Side-chain replacements in a minibinder against L-rhamnose mutarotase

A protein surface that mixes hydrocarbon with charge poses a double problem: a binder must cover the nonpolar groups without stranding the polar ones away from water. This site on L-rhamnose mutarotase, from the Terrabacteria group, presented tryptophans, valines and prolines alongside an arginine, a glutamate and an asparagine. No experiments informed this account; all structures and binding effects were computational predictions.

Target sequence: MKRYLFVIEIKPEHLKGYIDIHKNPWPEVLKEIKNAGAKELLIWNYKNLSIVYYECEDIDKIYEYMGKTDVNKRWNAVVSPWFEESPSLDGSGSVATCEKIFDLQQQIKGKLEEF

Starting binder sequence: MSKEILEEALKANEEHKDEILAAMKAQGVDPKTDPEGTADVQGEFFAKIDPEYAYFFFTLFEMFDKDIEDDEELKALYKKNNPEVFEYYMKLQ

Structure prediction before any mutation:
Amino acid sequence: MKRYLFVIEIKPEHLKGYIDIHKNPWPEVLKEIKNAGAKELLIWNYKNLSIVYYECEDIDKIYEYMGKTDVNKRWNAVVSPWFEESPSLDGSGSVATCEKIFDLQQQIKGKLEEF
Amino acid sequence: MSKEILEEALKANEEHKDEILAAMKAQGVDPKTDPEGTADVQGEFFAKIDPEYAYFFFTLFEMFDKDIEDDEELKALYKKNNPEVFEYYMKLQ
């Protein structure tokens, strides 16, 4: 089980619509995300950023599976025009994820005495 | 989705009706007998113009494609999550 984070920049004029559809998504999108192997999928908004967090075994396999579904094609037809310059999330390549630069538990294990 | 956006989408659909009917004919979709196919064509048309309107028609497509009249759990989810589109869907029944 791995943890992934990535960020999508949303066109400001479309931010409200982007937030709205994520609060009330199609049930079939939810079904397919679960079938794709997502253990967790959380999305936060900050300014015009969509901050996406996954727990899964392989995020690229998530998007490879989703890219083969008709419901994801329709979902992306709506949301992809709202991205500023985000790469495609259609399963055709690797998802560009954020680099983790700090992990408290990892740092404690290597550096602190028993506490 | 707001009720205002739903009303705008329906108005835009009427304004583009000839283009949308031509697209239906090109794909072999009869609006009198194929409400699922009609919603799909409408969604594809607006995805190139105004994705918020596409979202309305693709939401409607999902309701027809999944036959939500026959699935009480799914029907309840669409009523809760997309109440304006759901109300429109029910009027078409």

The binder's third helix lay across target Trp26, Arg74 and Val78, while its fourth helix and the following loop met target Asn24 and Pro27. Each variant was made from, and compared with, the best design so far. Replaced residues always belong to the binder, and the partners they touch to the target.

1. The first variant had tryptophan in place of Phe61, which touched target Arg74, and lysine in place of Glu62, which touched Trp26 and formed a salt bridge with Arg74. These replacements were predicted to disfavor binding strongly. No reliable binding geometry emerged. Lysine may have repelled the arginine, but neither change was tested alone.

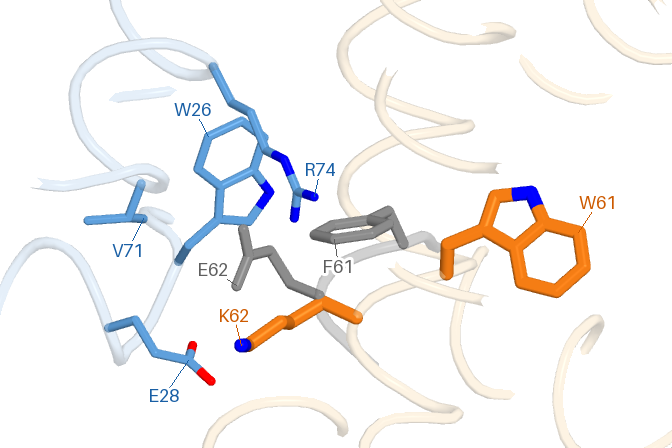
Lysine for Glu62 and tryptophan for Phe61, with old side chains gray, new ones orange, and target Trp26, Glu28, Val71 and Arg74 blue. In every panel, a dashed line is a polar contact in that particular model; the text follows the consensus of the predictions, so the two can differ.

2. Lysine replaced Glu7, which had no lasting target contact, and methionine replaced Tyr55, which touched target Ile21, Trp26 and Val78 and hydrogen-bonded to the Asn24 backbone. The pair severely compromised predicted affinity. The binder's placement became uncertain, plausibly through loss of the well-connected tyrosine.

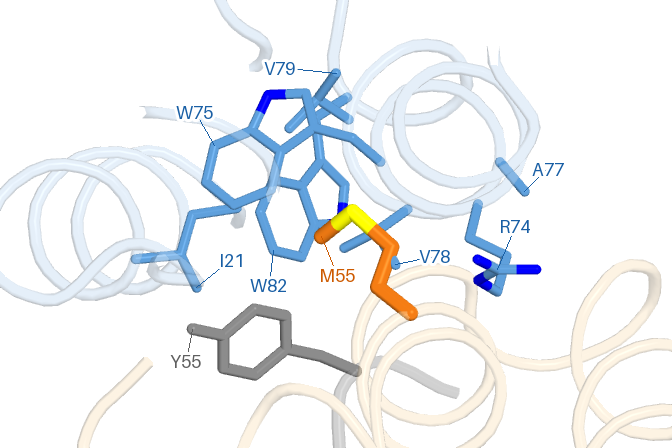
Methionine for Tyr55, overlaid on the earlier pose, with target Ile21, Trp75 and Val78.

3. Glutamate took the place of Phe61, beside target Arg74, and proline that of Glu62, beside Trp26 and Arg74. The computed strength of binding shrank greatly, leaving no well-defined complex. Proline may have distorted the helix, and glutamate offered little of the ring's nonpolar surface.

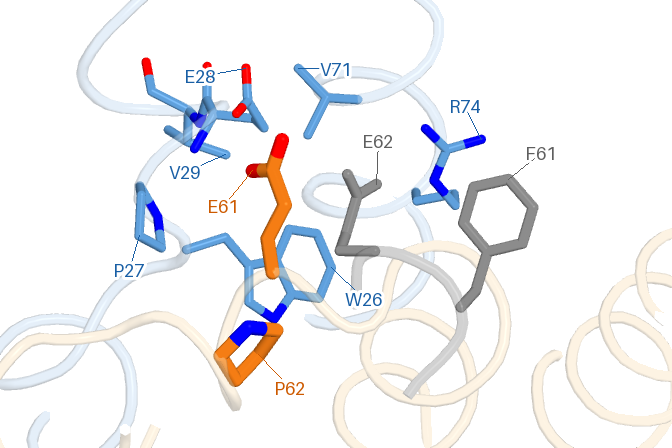
Proline for Glu62 and glutamate for Phe61, overlaid on the earlier pose, with target Trp26, Val71 and Arg74.

4. Tyrosine was put in place of Phe58, which rested against target Trp26 and Arg74. Calculations indicated that this strongly favored complex formation, and the variant became the best design so far. Tyr58 kept the same partners, while binder Leu77 lost contact with target Pro27. The hydroxyl may have suited the polar surroundings of the arginine, but the contacts did not explain the gain.

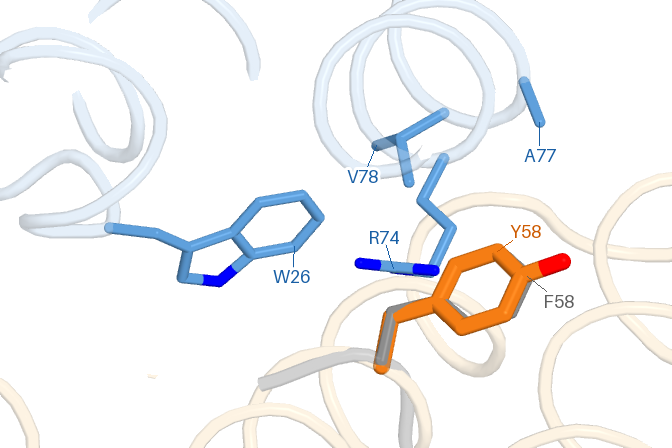
Tyrosine for Phe58, with target Trp26, Arg74 and Val78.

5. Phenylalanine replaced Asn82, a loop residue that only grazed target Asn24. The prediction was essentially unchanged binding, and the replacement was not kept. The ring reached both Asn24 and Trp26, so added contact alone did not ensure improvement.

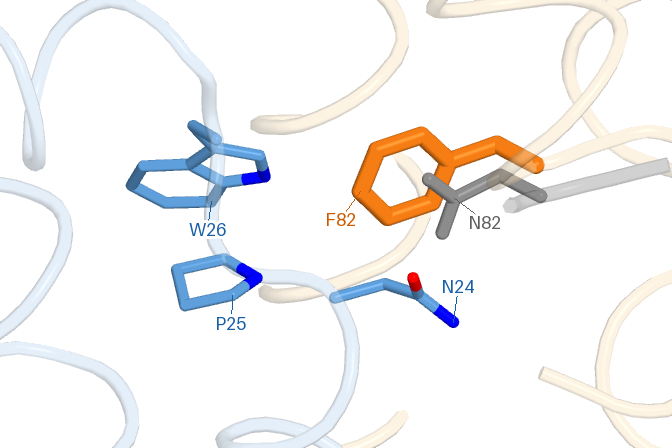
Phenylalanine for Asn82, with target Asn24, Pro25 and Trp26.

6. This variant had leucine in place of Ala54, which brushed target Val78, and phenylalanine in place of Tyr58, which touched Trp26 and Arg74. These interface replacements strongly disfavored modelled binding and gave no dependable pose. Undoing the gain of variant 4 could account for the loss, so the effect of leucine remained unknown.

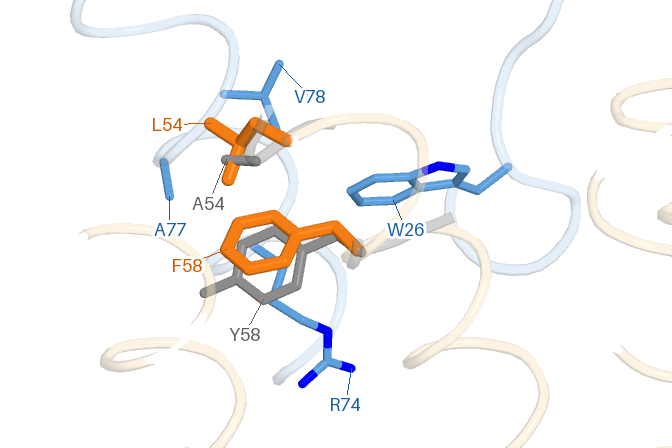
Phenylalanine for Tyr58 and leucine for Ala54, with target Trp26, Arg74 and Val78.

7. Leucine replaced Pro51, which nestled against target Val78, Pro81 and Trp82, and valine replaced Tyr55, which touched Ile21, Trp26 and Val78. The combination badly compromised predicted affinity, and new contacts could not be assigned. Valine probably lacked tyrosine's reach, although leucine may also have fitted poorly.

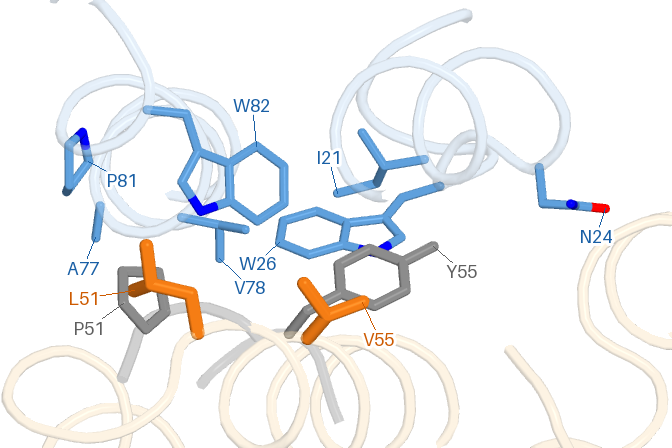
Valine for Tyr55 and leucine for Pro51, with target Ile21, Trp26, Val78 and Trp82.

8. Leucine again replaced Pro51, beside target Val78, Pro81 and Trp82, now with valine in place of Tyr58, beside Trp26 and Arg74. Predicted binding strength shrank sharply, and the binder's position was unresolved. Losing either the compact proline or the broad aromatic face could have been responsible.

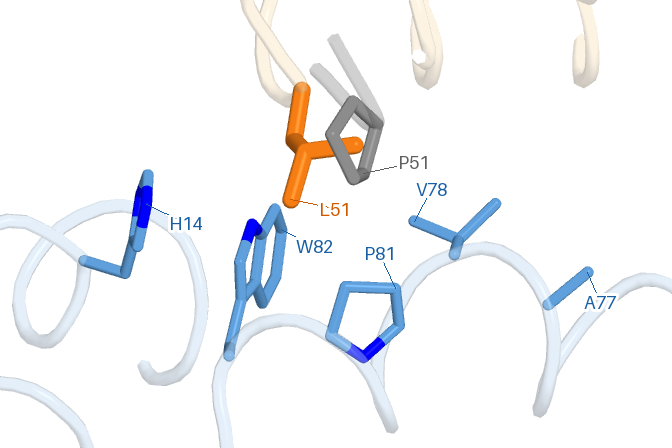
Leucine for Pro51, with target Val78, Pro81 and Trp82.

9. Valine was put in place of Thr59, which both touched and hydrogen-bonded to target Trp26. Calculations indicated that this strongly disfavored complex formation, with no trustworthy arrangement of the partners. Valine has nearly threonine's shape but carries a methyl instead of the hydroxyl, which suggested that the hydrogen bond mattered.

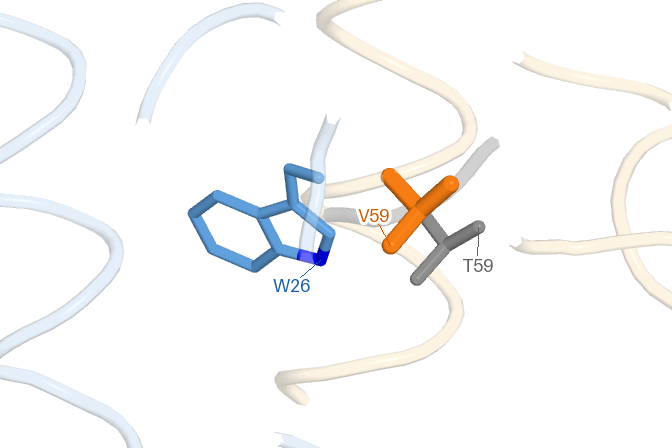
Valine for Thr59, with target Trp26.

10. Glycine replaced Glu62, the neighbor of target Trp26 and salt-bridge partner of Arg74. The prediction was greatly reduced binding, without a settled pose. Glycine removed the whole side chain and may also have loosened the helix.

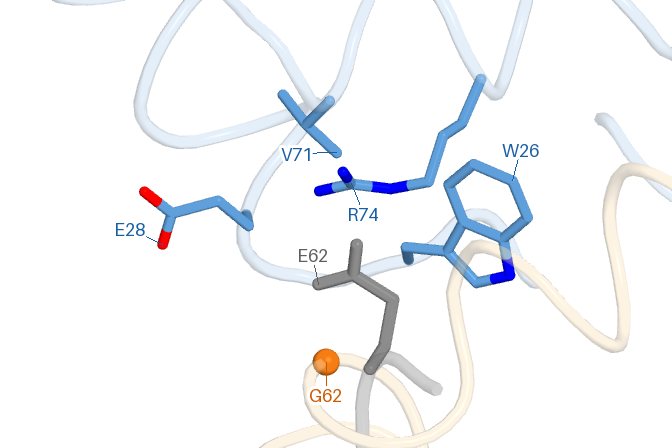
Glycine for Glu62, overlaid on the earlier pose, with target Trp26 and Arg74.

11. Aspartate was tried in place of the same Glu62, between target Trp26 and Arg74. This replacement was predicted to disfavor binding strongly, and the geometry was uncertain. Aspartate keeps the charge but is one methylene shorter, so the position apparently required reach that charge could not replace.

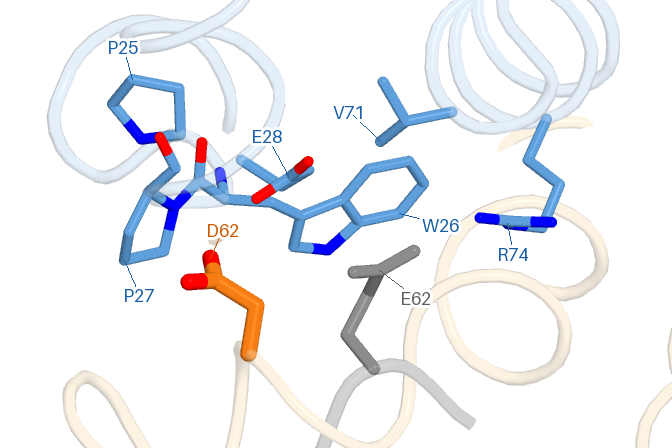
Aspartate for Glu62, overlaid on the earlier pose, with target Trp26, Glu28 and Arg74.

12. Phenylalanine replaced Glu62, beside target Trp26 and Arg74, and aspartate replaced Asn81, which touched Asn24. The pair boosted predicted affinity and was carried forward. Phe62 spanned Trp26, Glu28, Val71 and Arg74, while Asp81 added a backbone hydrogen bond to Asn24. Binder Asp40 now formed a salt bridge with target Arg74, and binder Tyr55 and Leu77 gained contacts with target Trp75 and Pro27, respectively. Binder Lys66 lost its salt bridge to target Glu28. The ring probably filled the space more fully while Asp40 satisfied the arginine, but neither replacement could be credited alone.

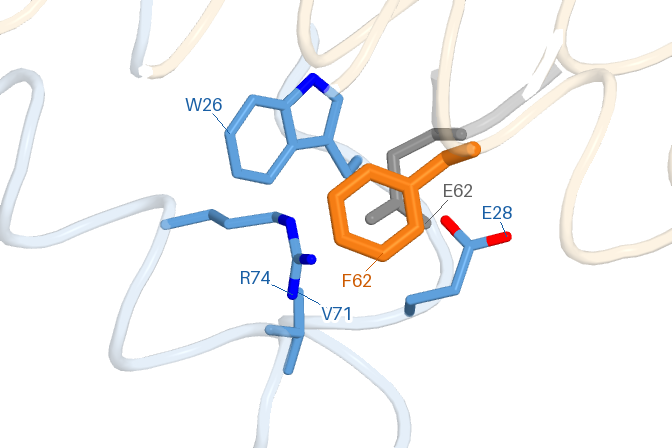
Phenylalanine for Glu62, with target Trp26, Glu28, Val71 and Arg74.

13. Valine replaced Tyr55, which engaged target Ile21, Asn24, Trp26, Trp75 and Val78, and leucine replaced Phe62, which covered Trp26, Glu28, Val71 and Arg74. The computed strength of binding shrank. Val55 retained only Ile21 and Val78, and Leu62 only Trp26 and Val71. Binder Tyr58 reached target Val78, but binder Asp81 lost its hydrogen bond. The smaller side chains apparently left the site underfilled.

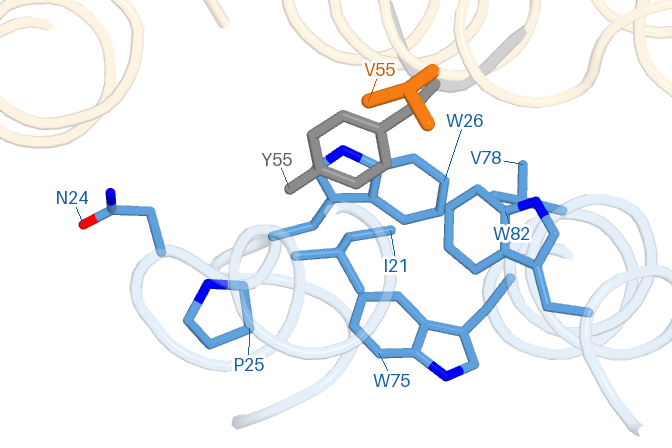
Valine for Tyr55, with target Ile21, Trp26, Trp75 and Val78.

14. Methionine alone was put in place of Tyr55, whose contacts ran from the target's Asn24 backbone to Trp75. Calculations indicated that it disfavored complex formation. Met55 still touched Ile21, Trp26 and Val78 but lacked the Trp75 contact and the hydrogen bond, suggesting that a flexible nonpolar chain did only part of tyrosine's job.

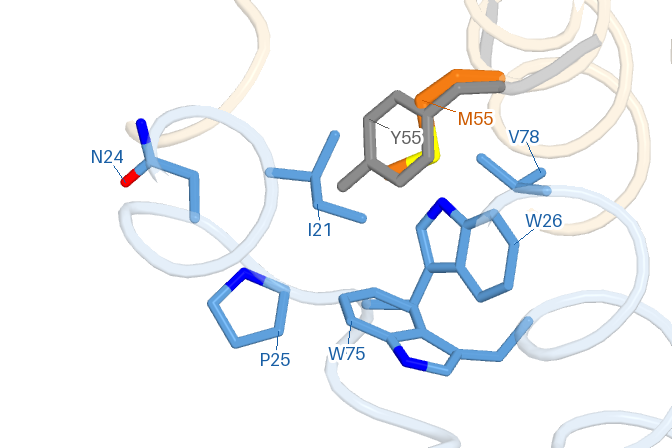
Methionine for Tyr55, with target Ile21, Asn24, Trp26 and Trp75.

15. Leucine replaced Asp81, which touched target Asn24 and made a backbone hydrogen bond to it. The prediction was reduced binding. Leu81 touched Asn24, Pro25 and Trp26, yet the hydrogen bond disappeared and binder Tyr55 parted from target Trp75. A small polar residue seemed to seat the binder better against this loop.

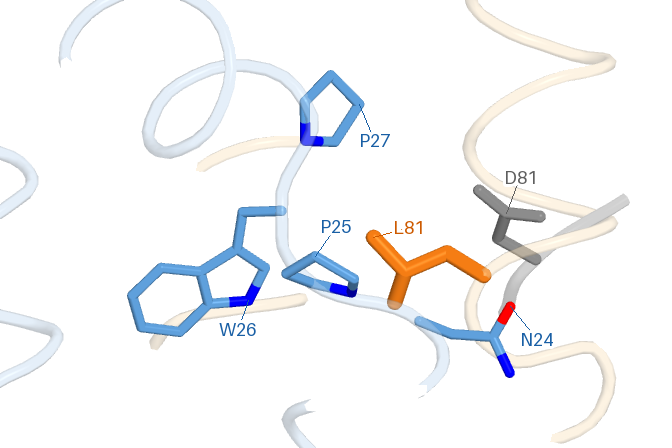
Leucine for Asp81, with target Asn24, Pro25 and Trp26.

16. This variant had valine in place of Leu77, which lay against target Pro27, and phenylalanine in place of Asn82, which skimmed Asn24. Together they favored modelled binding, giving a new best design so far. Val77 kept the Pro27 contact, and Phe82 met Asn24 and Trp26. Because Phe82 had been neutral in variant 5, the gain might have come from valine, from the pairing, or from the changed surroundings.

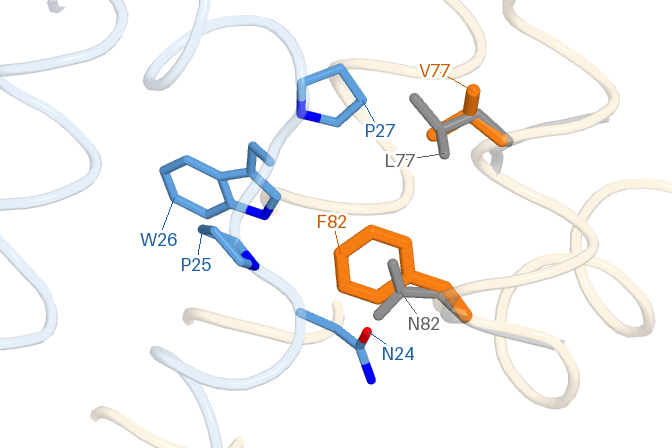
Phenylalanine for Asn82 and valine for Leu77, with target Asn24, Trp26 and Pro27.

17. Phenylalanine replaced binder Leu74, which touched target Pro27, and serine replaced binder Tyr78, which touched Pro27 and Glu28 and hydrogen-bonded to the latter. The pair severely compromised predicted affinity. Phe74 still met Pro27, but Ser78 made no persistent contact, and binder Tyr55 and Thr59 lost their packing against target Trp75 and Trp26, respectively. Serine was probably too short, although the bulkier Phe74 may have contributed.

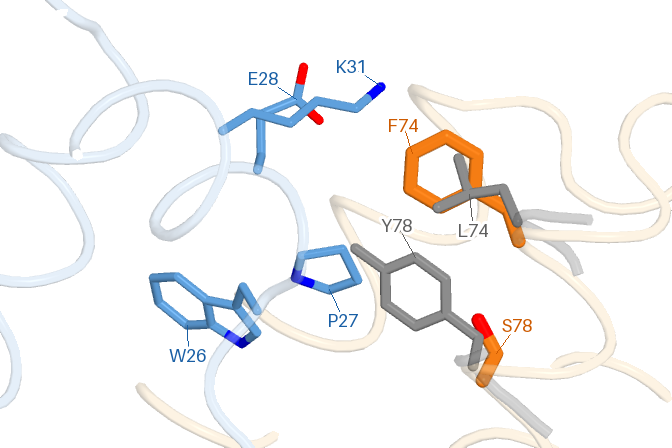
Phenylalanine for Leu74 and serine for Tyr78, with target Trp26, Pro27 and Glu28.

18. Isoleucine was put in place of Phe61, which lay against target Arg74. Predicted binding strength shrank greatly. Ile61 still touched Arg74 and binder Tyr58 gained target Val78, but binder Thr59 no longer packed against target Trp26. A flat ring may have supported the arginine better than a branched chain, though the contacts hardly explained so large a loss.

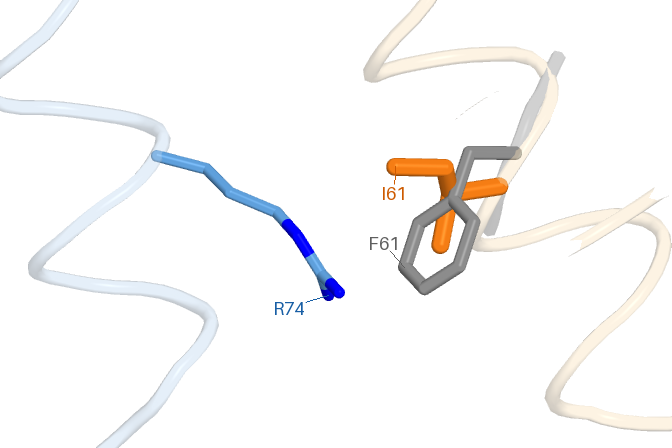
Isoleucine for Phe61, with target Arg74.

19. Methionine again replaced Tyr55, which still touched target Ile21, Trp26, Trp75 and Val78 and hydrogen-bonded to the Asn24 backbone. Calculations indicated that this disfavored complex formation. Met55 kept only Ile21 and Trp26, and a new contact between binder Tyr58 and target Val78 apparently could not compensate.

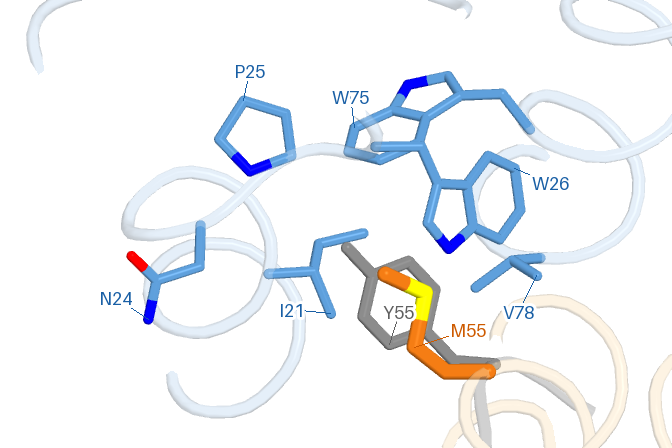
Methionine for Tyr55, with target Ile21, Asn24, Trp26 and Val78.

Variant 16 was the best design overall, carrying Tyr58, Phe62, Val77, Asp81 and Phe82. Its interface was modelled with confidence, and its predicted binding far surpassed that of the starting design.

Final binder sequence: MSKEILEEALKANEEHKDEILAAMKAQGVDPKTDPEGTADVQGEFFAKIDPEYAYFFYTLFFMFDKDIEDDEELKAVYKKDFPEVFEYYMKLQ

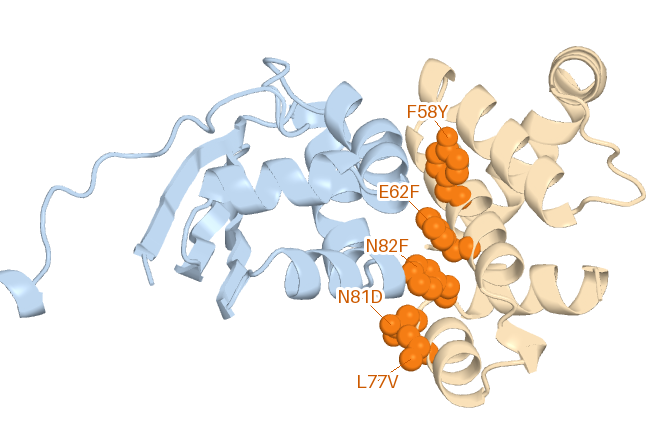
The whole final complex, with the target pale blue, the binder pale orange, and side chains that differ from the start as orange spheres.

For this target, the predictions favored an aromatic helical face around Trp26 and Arg74: tyrosines at binder positions 55 and 58 and phenylalanines at 61 and 62, the last introduced together with Asp81. They also favored well-placed polar groups, with binder Tyr55 bonding to the target's Asn24 backbone, Thr59 to Trp26 and Tyr78 to Glu28, and binder Asp40 pairing with Arg74. At the margins, the preferred design had proline at 51, a small polar residue at 81, and Val77 together with Phe82. The predictions argued against shortening residue 62, exchanging the interface rings for nonaromatic side chains, and giving up hydrogen bonds merely for more nonpolar contact.